# Varying a nanobody against a BrnT family toxin

The target was a bacterial BrnT family toxin: MEIRFLYQGQHFIWNAEKAATNLLKHGISCQTACEIFFDPFVRLTEADDSGEKRAAALGLAEDWSLLFVVHLLREEDSIRIISARQATSHERKAYEEGE

The starting nanobody, numbered sequentially along its chain, was: EVQLVESGGGLVQPGGSLRLSCAASGFTIWSNLLSWVRQAPGKGLEWIGRINAFVYTYYNPSLKSLVTISRDNSKNTLYLQMNSLRAEDTATYYCARGDRGSPGKARGGDIEYDYWGQGTTVTVSS

Here is the predicted structure of the unmutated complex.
């Protein structure tokens, strides 16, 4: 089932079953994942591309957890959330240093 | 050799519109936080708004209805559109890049900036 979610004027979409699996596996909801796109210092990085062109965002949620969110950028101003997890220590260092 | 160069300032009549540009070099604007800030003669700095890597904009509430921030990634250029200009909008306008040393506390006006342009002057006068 596709979920459509409006957060701070940005449309987000995700698969409900995959979101539930992600929550069980990583403890991160897709609603929380959407928050990082509004971090002033969010970083757009490349993700592994195993099919569709995917990107990763590295940014702070409202509870200050640093998340790594795999997503698809859509031309229709939607962001599709694929997965979300906490950042690794290496990713946190990169975020804090701006590399 | 990070540089920010503002342009597009000048004399404009009250009620008029103006679009300012900020050309960036030495870094990509789409991977950074960029802000517009202004300083009226004899006054302190006033933050106008910012745009993050995902094109999310956030504005000073007092200026929100008068300004629009946008960017053109292919030209590595940030824009500030200003409408319904008033005499109190007379200022030097700067673009600035957010300093990543300020994450977590820097939502809105608390962001520190590591690079600034030299500014472009806007005069609103009859």
């Amino acid at each position: 089932m596709e979920i459509r979610f409006l957060y701070q004027g940005q449309h987000f979409i995700w698969n409900a079953e995959k979101a539930a699996t992600n929550l069980l596996k990583h403890g991160i909801s897709c609603q929380t994942a959407c928050e990082i796109f509004f971090d002033p210092f969010v970083r757009l990085t490349e993700a592994d591309d195993s099919g569709e062109k995917r990107a990763a965002a590295l940014g702070l949620a409202e509870d200050w957890s640093l998340l790594f969110v795999v997503h698809l950028l859509r031309e229709e101003d939607s962001i599709r959330i694929i997965s979300a997890r906490q950042a690794t220590s290496h990713e946190r260092k990169a975020y804090e240093e701006g590399e | 050799e990070v540089q920010l160069v503002e342009s597009g300032g000048g004399l404009v009549q009250p009620g008029g519109s103006l679009r300012l540009s900020c050309a960036a070099s030495g870094f990509t604007i789409w991977s950074n936080l960029l802000s517009w800030v202004r300083q009226a003669p004899g006054k302190g700095l006033e933050w106008i708004g910012r745009i993050n890597a995902f094109v999310y904009t956030y504005y000073n509430p007092s200026l929100k209805s008068l300004v629009t921030i946008s960017r053109d990634n292919s030209k590595n250029t940030l824009y500030l559109q200003m409408n319904s200009l008033r005499a109190e909008d007379t200022a030097t306008y700067y673009c600035a890049r957010g300093d990543r040393g300020s994450p977590g506390k820097a939502r809105g006006g608390d962001i520190e900036y590591d690079y600034w342009g030299q500014g472009t002057t806007v005069t609103v006068s009859s």

Every structure and outcome here came from computation, and none from a binding measurement.

## CDR2 and the target's hydrophobic patch

We began with Tyr56Ile, in the binder's CDR2, and it ranked better than the start. Tyrosine had hydrogen-bonded to target Gln8 and rested against Phe38. Isoleucine kept only the Phe38 contact, while binder Ile111 lost touch with target Phe41. The hydrogen bond was apparently dispensable, though these losses did not explain the gain. This design became the incumbent, the best so far and the base for the next swap.

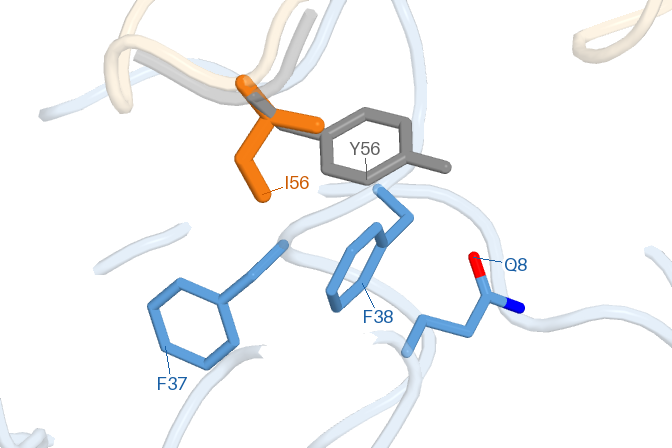
Tyr56Ile beside target Gln8, Phe37 and Phe38, with the old side chain gray, the new one orange and target residues blue. Throughout, dashed lines are the polar contacts of just the one model drawn; the text counts only contacts that most of the models share.

Phe54Val, in the same loop, was predicted to be helpful and was carried forward. The ring had touched target Phe37, Val42, Leu44, Ala57 and His71. Valine gave up Ala57 and His71 but retained the others, suggesting that a compact, branched side chain fitted this greasy patch more comfortably.

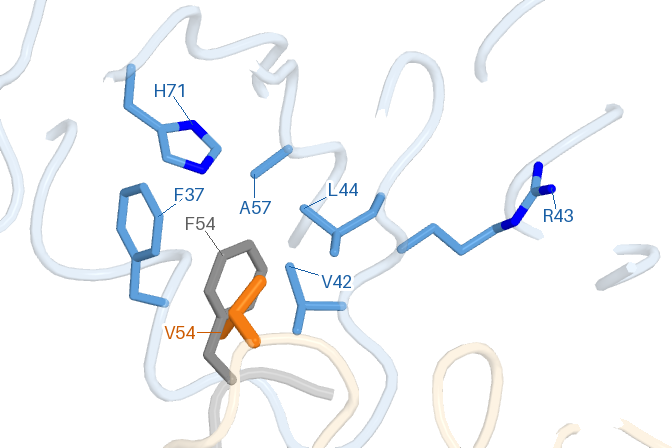
Phe54Val among target Phe37, Val42, Leu44, Ala57 and His71.

Ile56Phe ranked worse, so isoleucine stayed. In the incumbent, it now lay against target Gln10, Phe37 and Phe38, and phenylalanine added Ile79 to these. Wider contact was thus no guarantee of improvement. With both tyrosine and phenylalanine ranking below isoleucine, this position seemed to disfavor aromatic bulk.

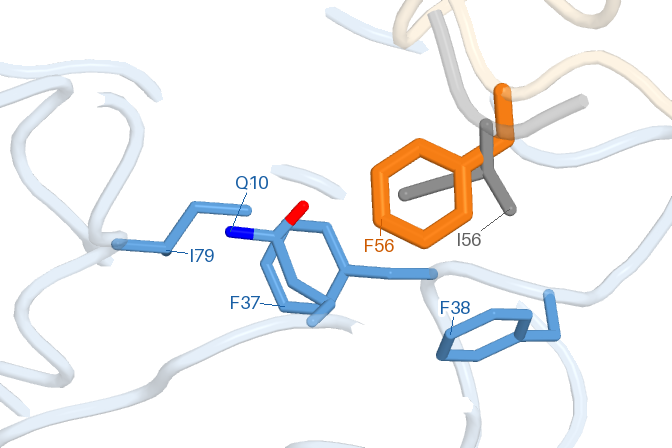
Ile56Phe with target Gln10, Phe37, Phe38 and Ile79.

The next step, Val55Ala in CDR2, ranked better and joined the incumbent. Neither side chain held a lasting contact with the target, but over in CDR3, binder Arg107 gained a hydrogen bond to the backbone of target Phe38. The benefit may have been indirect, through how the loops settled.

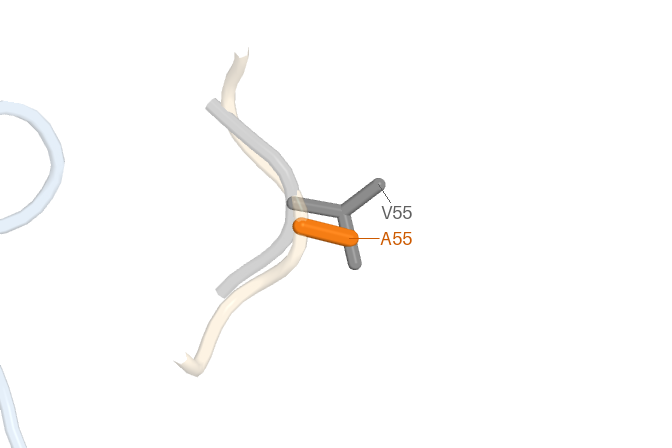
Val55Ala, with no target residue close enough to draw.

## CDR1 and the edge of the interface

Trp30Ser left the ranking essentially unchanged. This CDR1 tryptophan had leaned on target Leu44 in the starting design, but it no longer made a consistent contact, and neither did serine. The large ring appeared unnecessary by this stage. Like any swap that merely tied, this one was not kept.

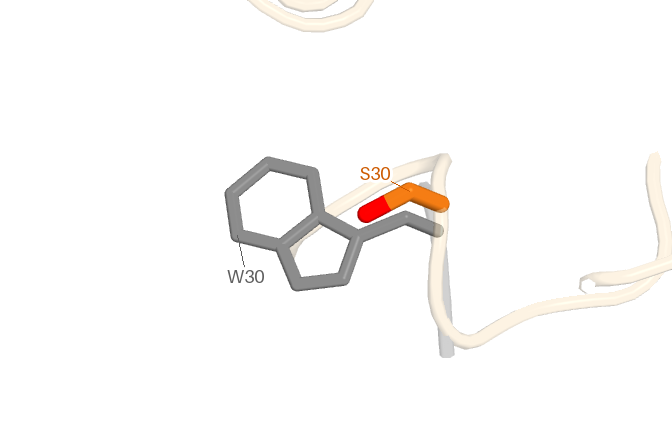
Trp30Ser, with no target residue near enough to show.

Leu34Met, also in CDR1, was predicted to be harmless. Neither residue engaged the target steadily, so exchanging similarly sized hydrophobic side chains presumably left the binding surface alone.

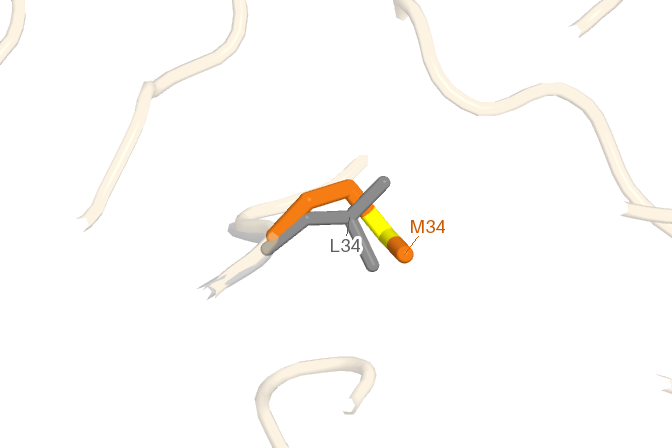
Leu34Met, with no target residue in drawing range.

## CDR3 and the target stretch around Phe41

With Gly104Phe, in CDR3, the design ranked about level with the incumbent. Glycine had only grazed target Trp64, whereas phenylalanine settled against both Trp64 and Leu60. Binder Pro103 also reached target Tyr95, and binder Arg107 moved its hydrogen bond from the backbone of target Phe38 to that of Leu60. All that rearrangement brought no net advantage.

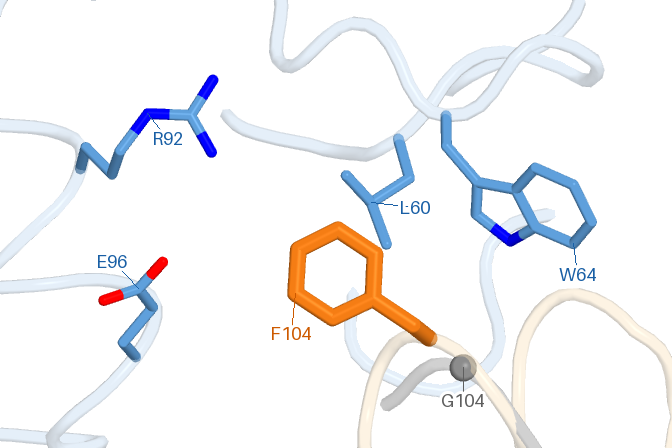
Gly104Phe near target Leu60, Trp64, Arg92 and Glu96.

Arg100Lys made little difference to the ranking. This CDR3 arginine had hydrogen-bonded to the backbone of target Phe41 and touched target Phe41, Arg43 and Gly98. Lysine retained only the Gly98 contact, and binder Arg107 lost its bond to target Phe38. Arginine had also held its positive charge close to target Arg43, so relief from that repulsion may have offset the losses.

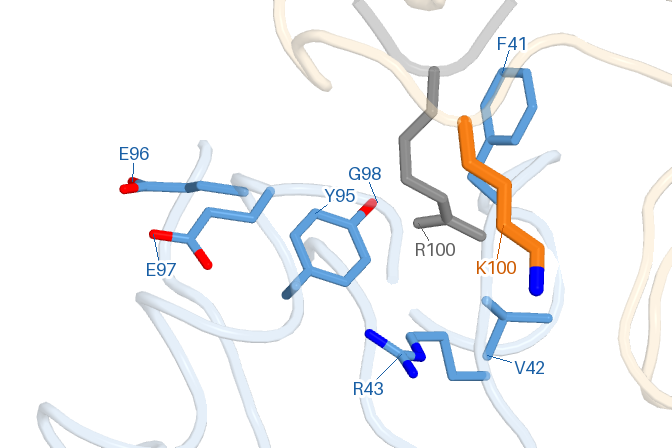
Arg100Lys with target Phe41, Arg43, Tyr95 and Gly98.

Back in CDR2, Ala53Gln was predicted to be harmful and was dropped. Alanine had simply sat against target Val42. Glutamine kept that contact, reached Arg43, and hydrogen-bonded to the target backbone at Val42 and Leu44. Perhaps those bonds could not repay the cost of confining a long polar side chain and stripping away its water.

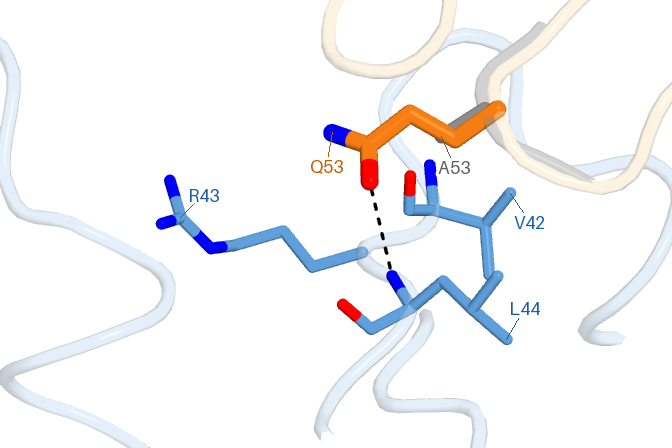
Ala53Gln alongside target Val42, Arg43 and Leu44.

Gly104Ile roughly tied with the incumbent. Isoleucine turned a glancing touch on target Trp64 into real packing, but as with phenylalanine, extra hydrophobic contact from this part of CDR3 went unrewarded.

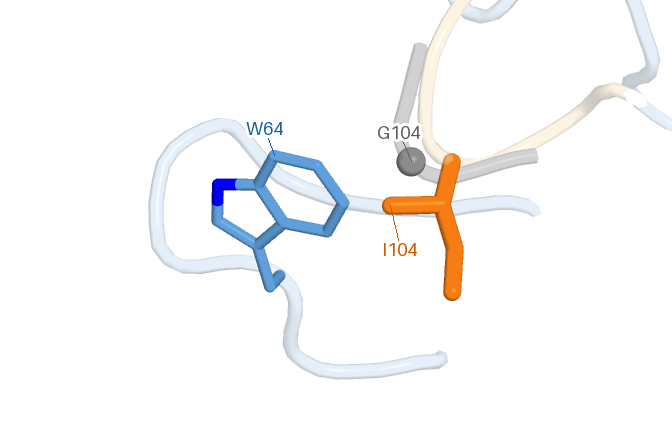
Gly104Ile next to target Trp64.

Gly98Ala, near the base of the binder's CDR3, ranked worse. Glycine had just brushed target Phe41, and alanine's methyl group pressed against it. That contact alone did not explain the decline. The space may have been tight, or the loop may have needed glycine's backbone freedom.

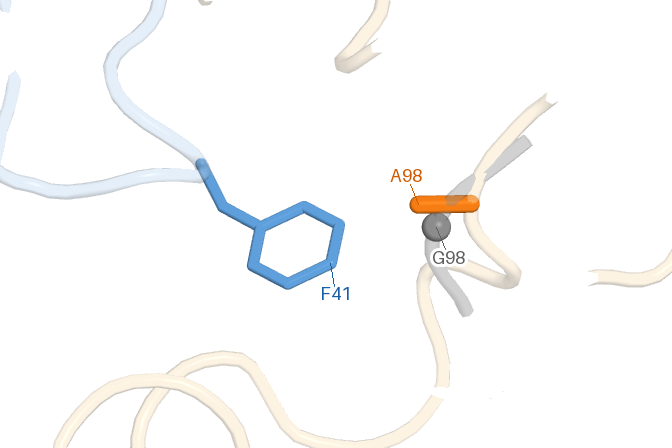
Binder Gly98Ala next to target Phe41.

## CDR2 and the target backbone

Asn52Met ranked far worse. From CDR2, asparagine had hydrogen-bonded to the backbone of target Phe37 and Asp39 while nestling against Pro40 and Val42. Methionine touched Phe38 and Pro40 but had no amide with which to replace those bonds, a likely reason for the fall. Binder Leu33 also lost contact with target Phe41, as did binder Arg100 with target Arg43.

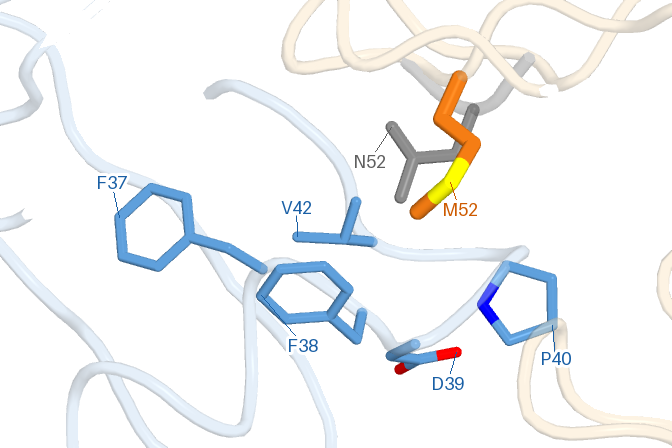
Asn52Met among target Phe37, Phe38, Asp39, Pro40 and Val42.

Further along CDR2, Tyr58Lys was predicted to be harmless. Neither residue had a persistent partner on the target, which probably explained why a positive charge could stand in for an aromatic ring.

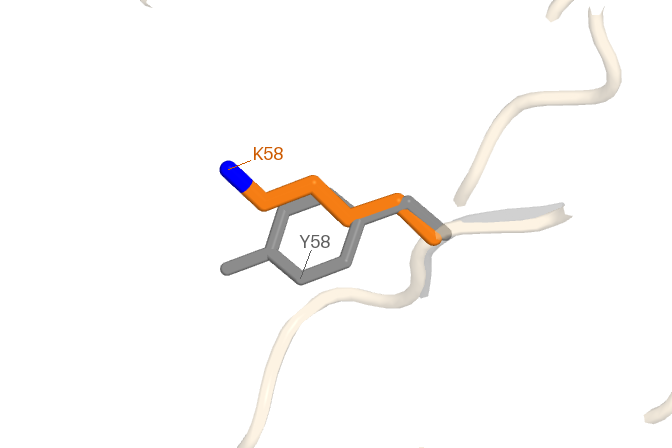
Tyr58Lys, with no target residue close enough to appear.

For Asn52Tyr, the ranking was much worse. The binder adopted a different pose, in which tyrosine lay against target Phe37, Leu44 and Leu73 and hydrogen-bonded to His71. Asparagine's bonds to the backbone of target Phe37 and Asp39 were gone. Together with the methionine result, this suggested that the small amide helped fix the binder in place.

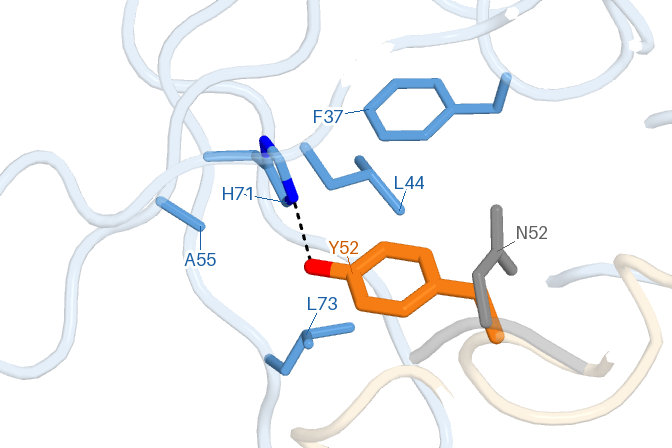
Asn52Tyr, with the old binder laid onto the new pose, near target Phe37, Leu44, His71 and Leu73.

## Around target Pro40 and Phe41

Arg100Trp, in CDR3, was predicted to be very harmful. Tryptophan preserved the packing against target Phe41, Arg43 and Gly98 and added Tyr95, while the backbone hydrogen bond shifted from Phe41 to Tyr95. Losing the Phe41 bond was unlikely to be the whole story, because lysine had lost it without penalty. More plausibly, the position needed the flexibility or positive charge that arginine and lysine shared.

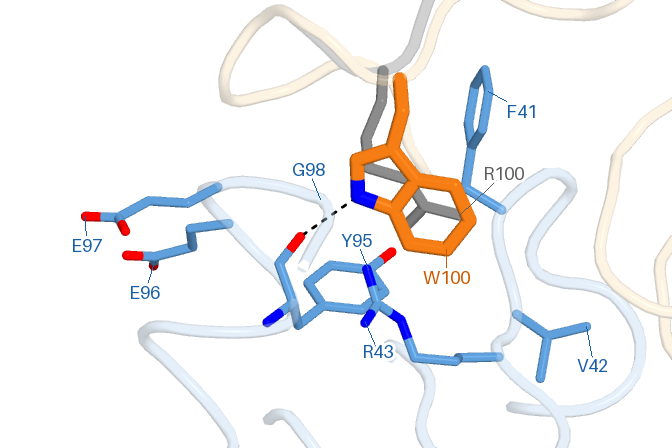
Arg100Trp with target Phe41, Arg43, Tyr95 and Gly98.

Arg50Lys, at the start of CDR2, ranked worse. Arginine had rested on target Pro40, which lysine scarcely reached. Binder Tyr58 gained packing and a backbone hydrogen bond with target Phe38, while binder Arg107 lost its bond there. Since the charge was unchanged, arginine's length and flat tip were probably what mattered.

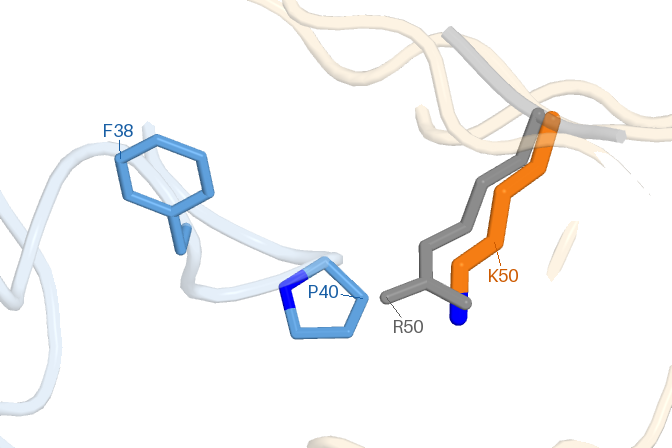
Arg50Lys beside target Phe38 and Pro40.

In CDR1, Leu33Trp ranked far below the incumbent. Leucine had fitted against target Pro40 and Phe41, but with tryptophan the binder could not be placed reliably, leaving no new contacts to interpret. The bulky ring may simply have had no room.

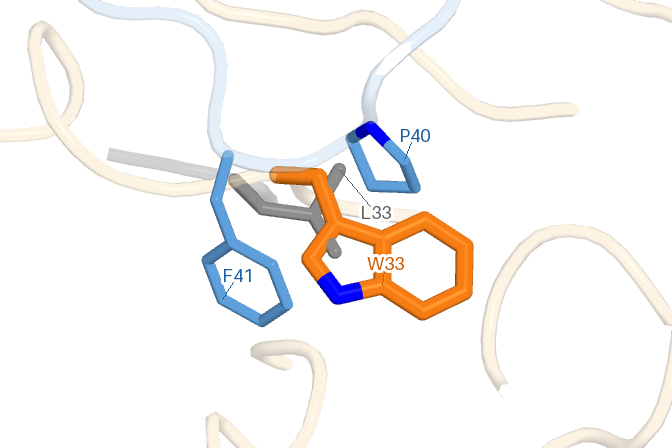
Leu33Trp with target Pro40 and Phe41.

Gly104Val came out about even. Where glycine had skimmed target Trp64, valine met Pro40 and Phe41, and binder Arg107 lost its bond to target Phe38. The differing partners of the variants at position 104 hinted at an adaptable stretch of CDR3.

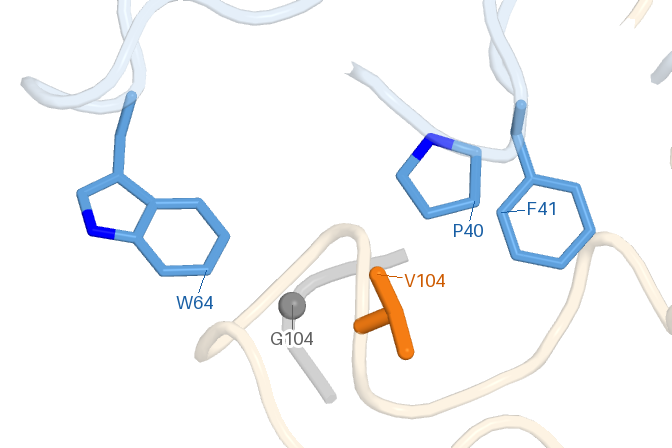
Gly104Val near target Pro40, Phe41 and Trp64.

## The whole interface

The best design overall carried Phe54Val, Val55Ala and Tyr56Ile, neighboring swaps that each made a CDR2 side chain smaller. It ranked far better than the start, and its interface was predicted with confidence.

Its sequence was: EVQLVESGGGLVQPGGSLRLSCAASGFTIWSNLLSWVRQAPGKGLEWIGRINAVAITYYNPSLKSLVTISRDNSKNTLYLQMNSLRAEDTATYYCARGDRGSPGKARGGDIEYDYWGQGTTVTVSS

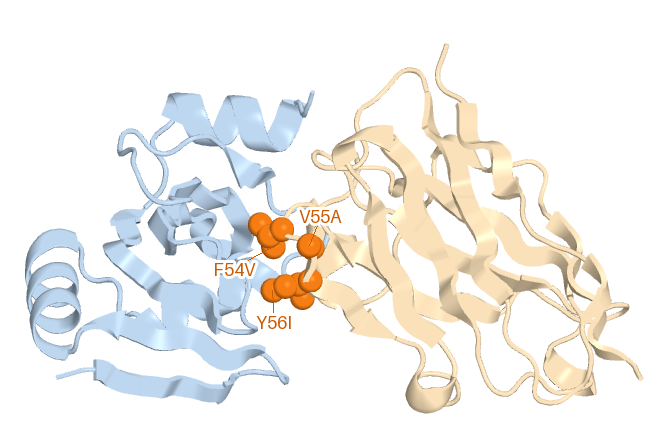
The final complex, with the target pale blue, the binder pale orange and the side chains changed by Phe54Val, Val55Ala and Tyr56Ile as orange spheres.

So what did this target want? The predictions favored a close fit along its largely hydrophobic stretch from Phe37 to Leu44, secured by hydrogen bonds to its backbone. On the binder, that meant the small amide of Asn52, compact branched side chains at 54 and 56, and alanine at 53 and 55. Around target Pro40 and Phe41, they favored binder Leu33, Arg50 and Gly98, with a flexible, positive residue at 100. Binder Arg107 and Ile111 also contacted the target, though no step tested them directly.

Binder positions 30, 34, 58 and 104 tolerated the swaps tried, without gain. The predictions argued most strongly against replacing Asn52 with something bulky or putting tryptophan at 33 or 100. They also disfavored aromatic rings at 54 and 56, larger residues at 53 and 98, and lysine at 50. Overall, they rewarded side chains that suited the available space over those that merely touched more of the target.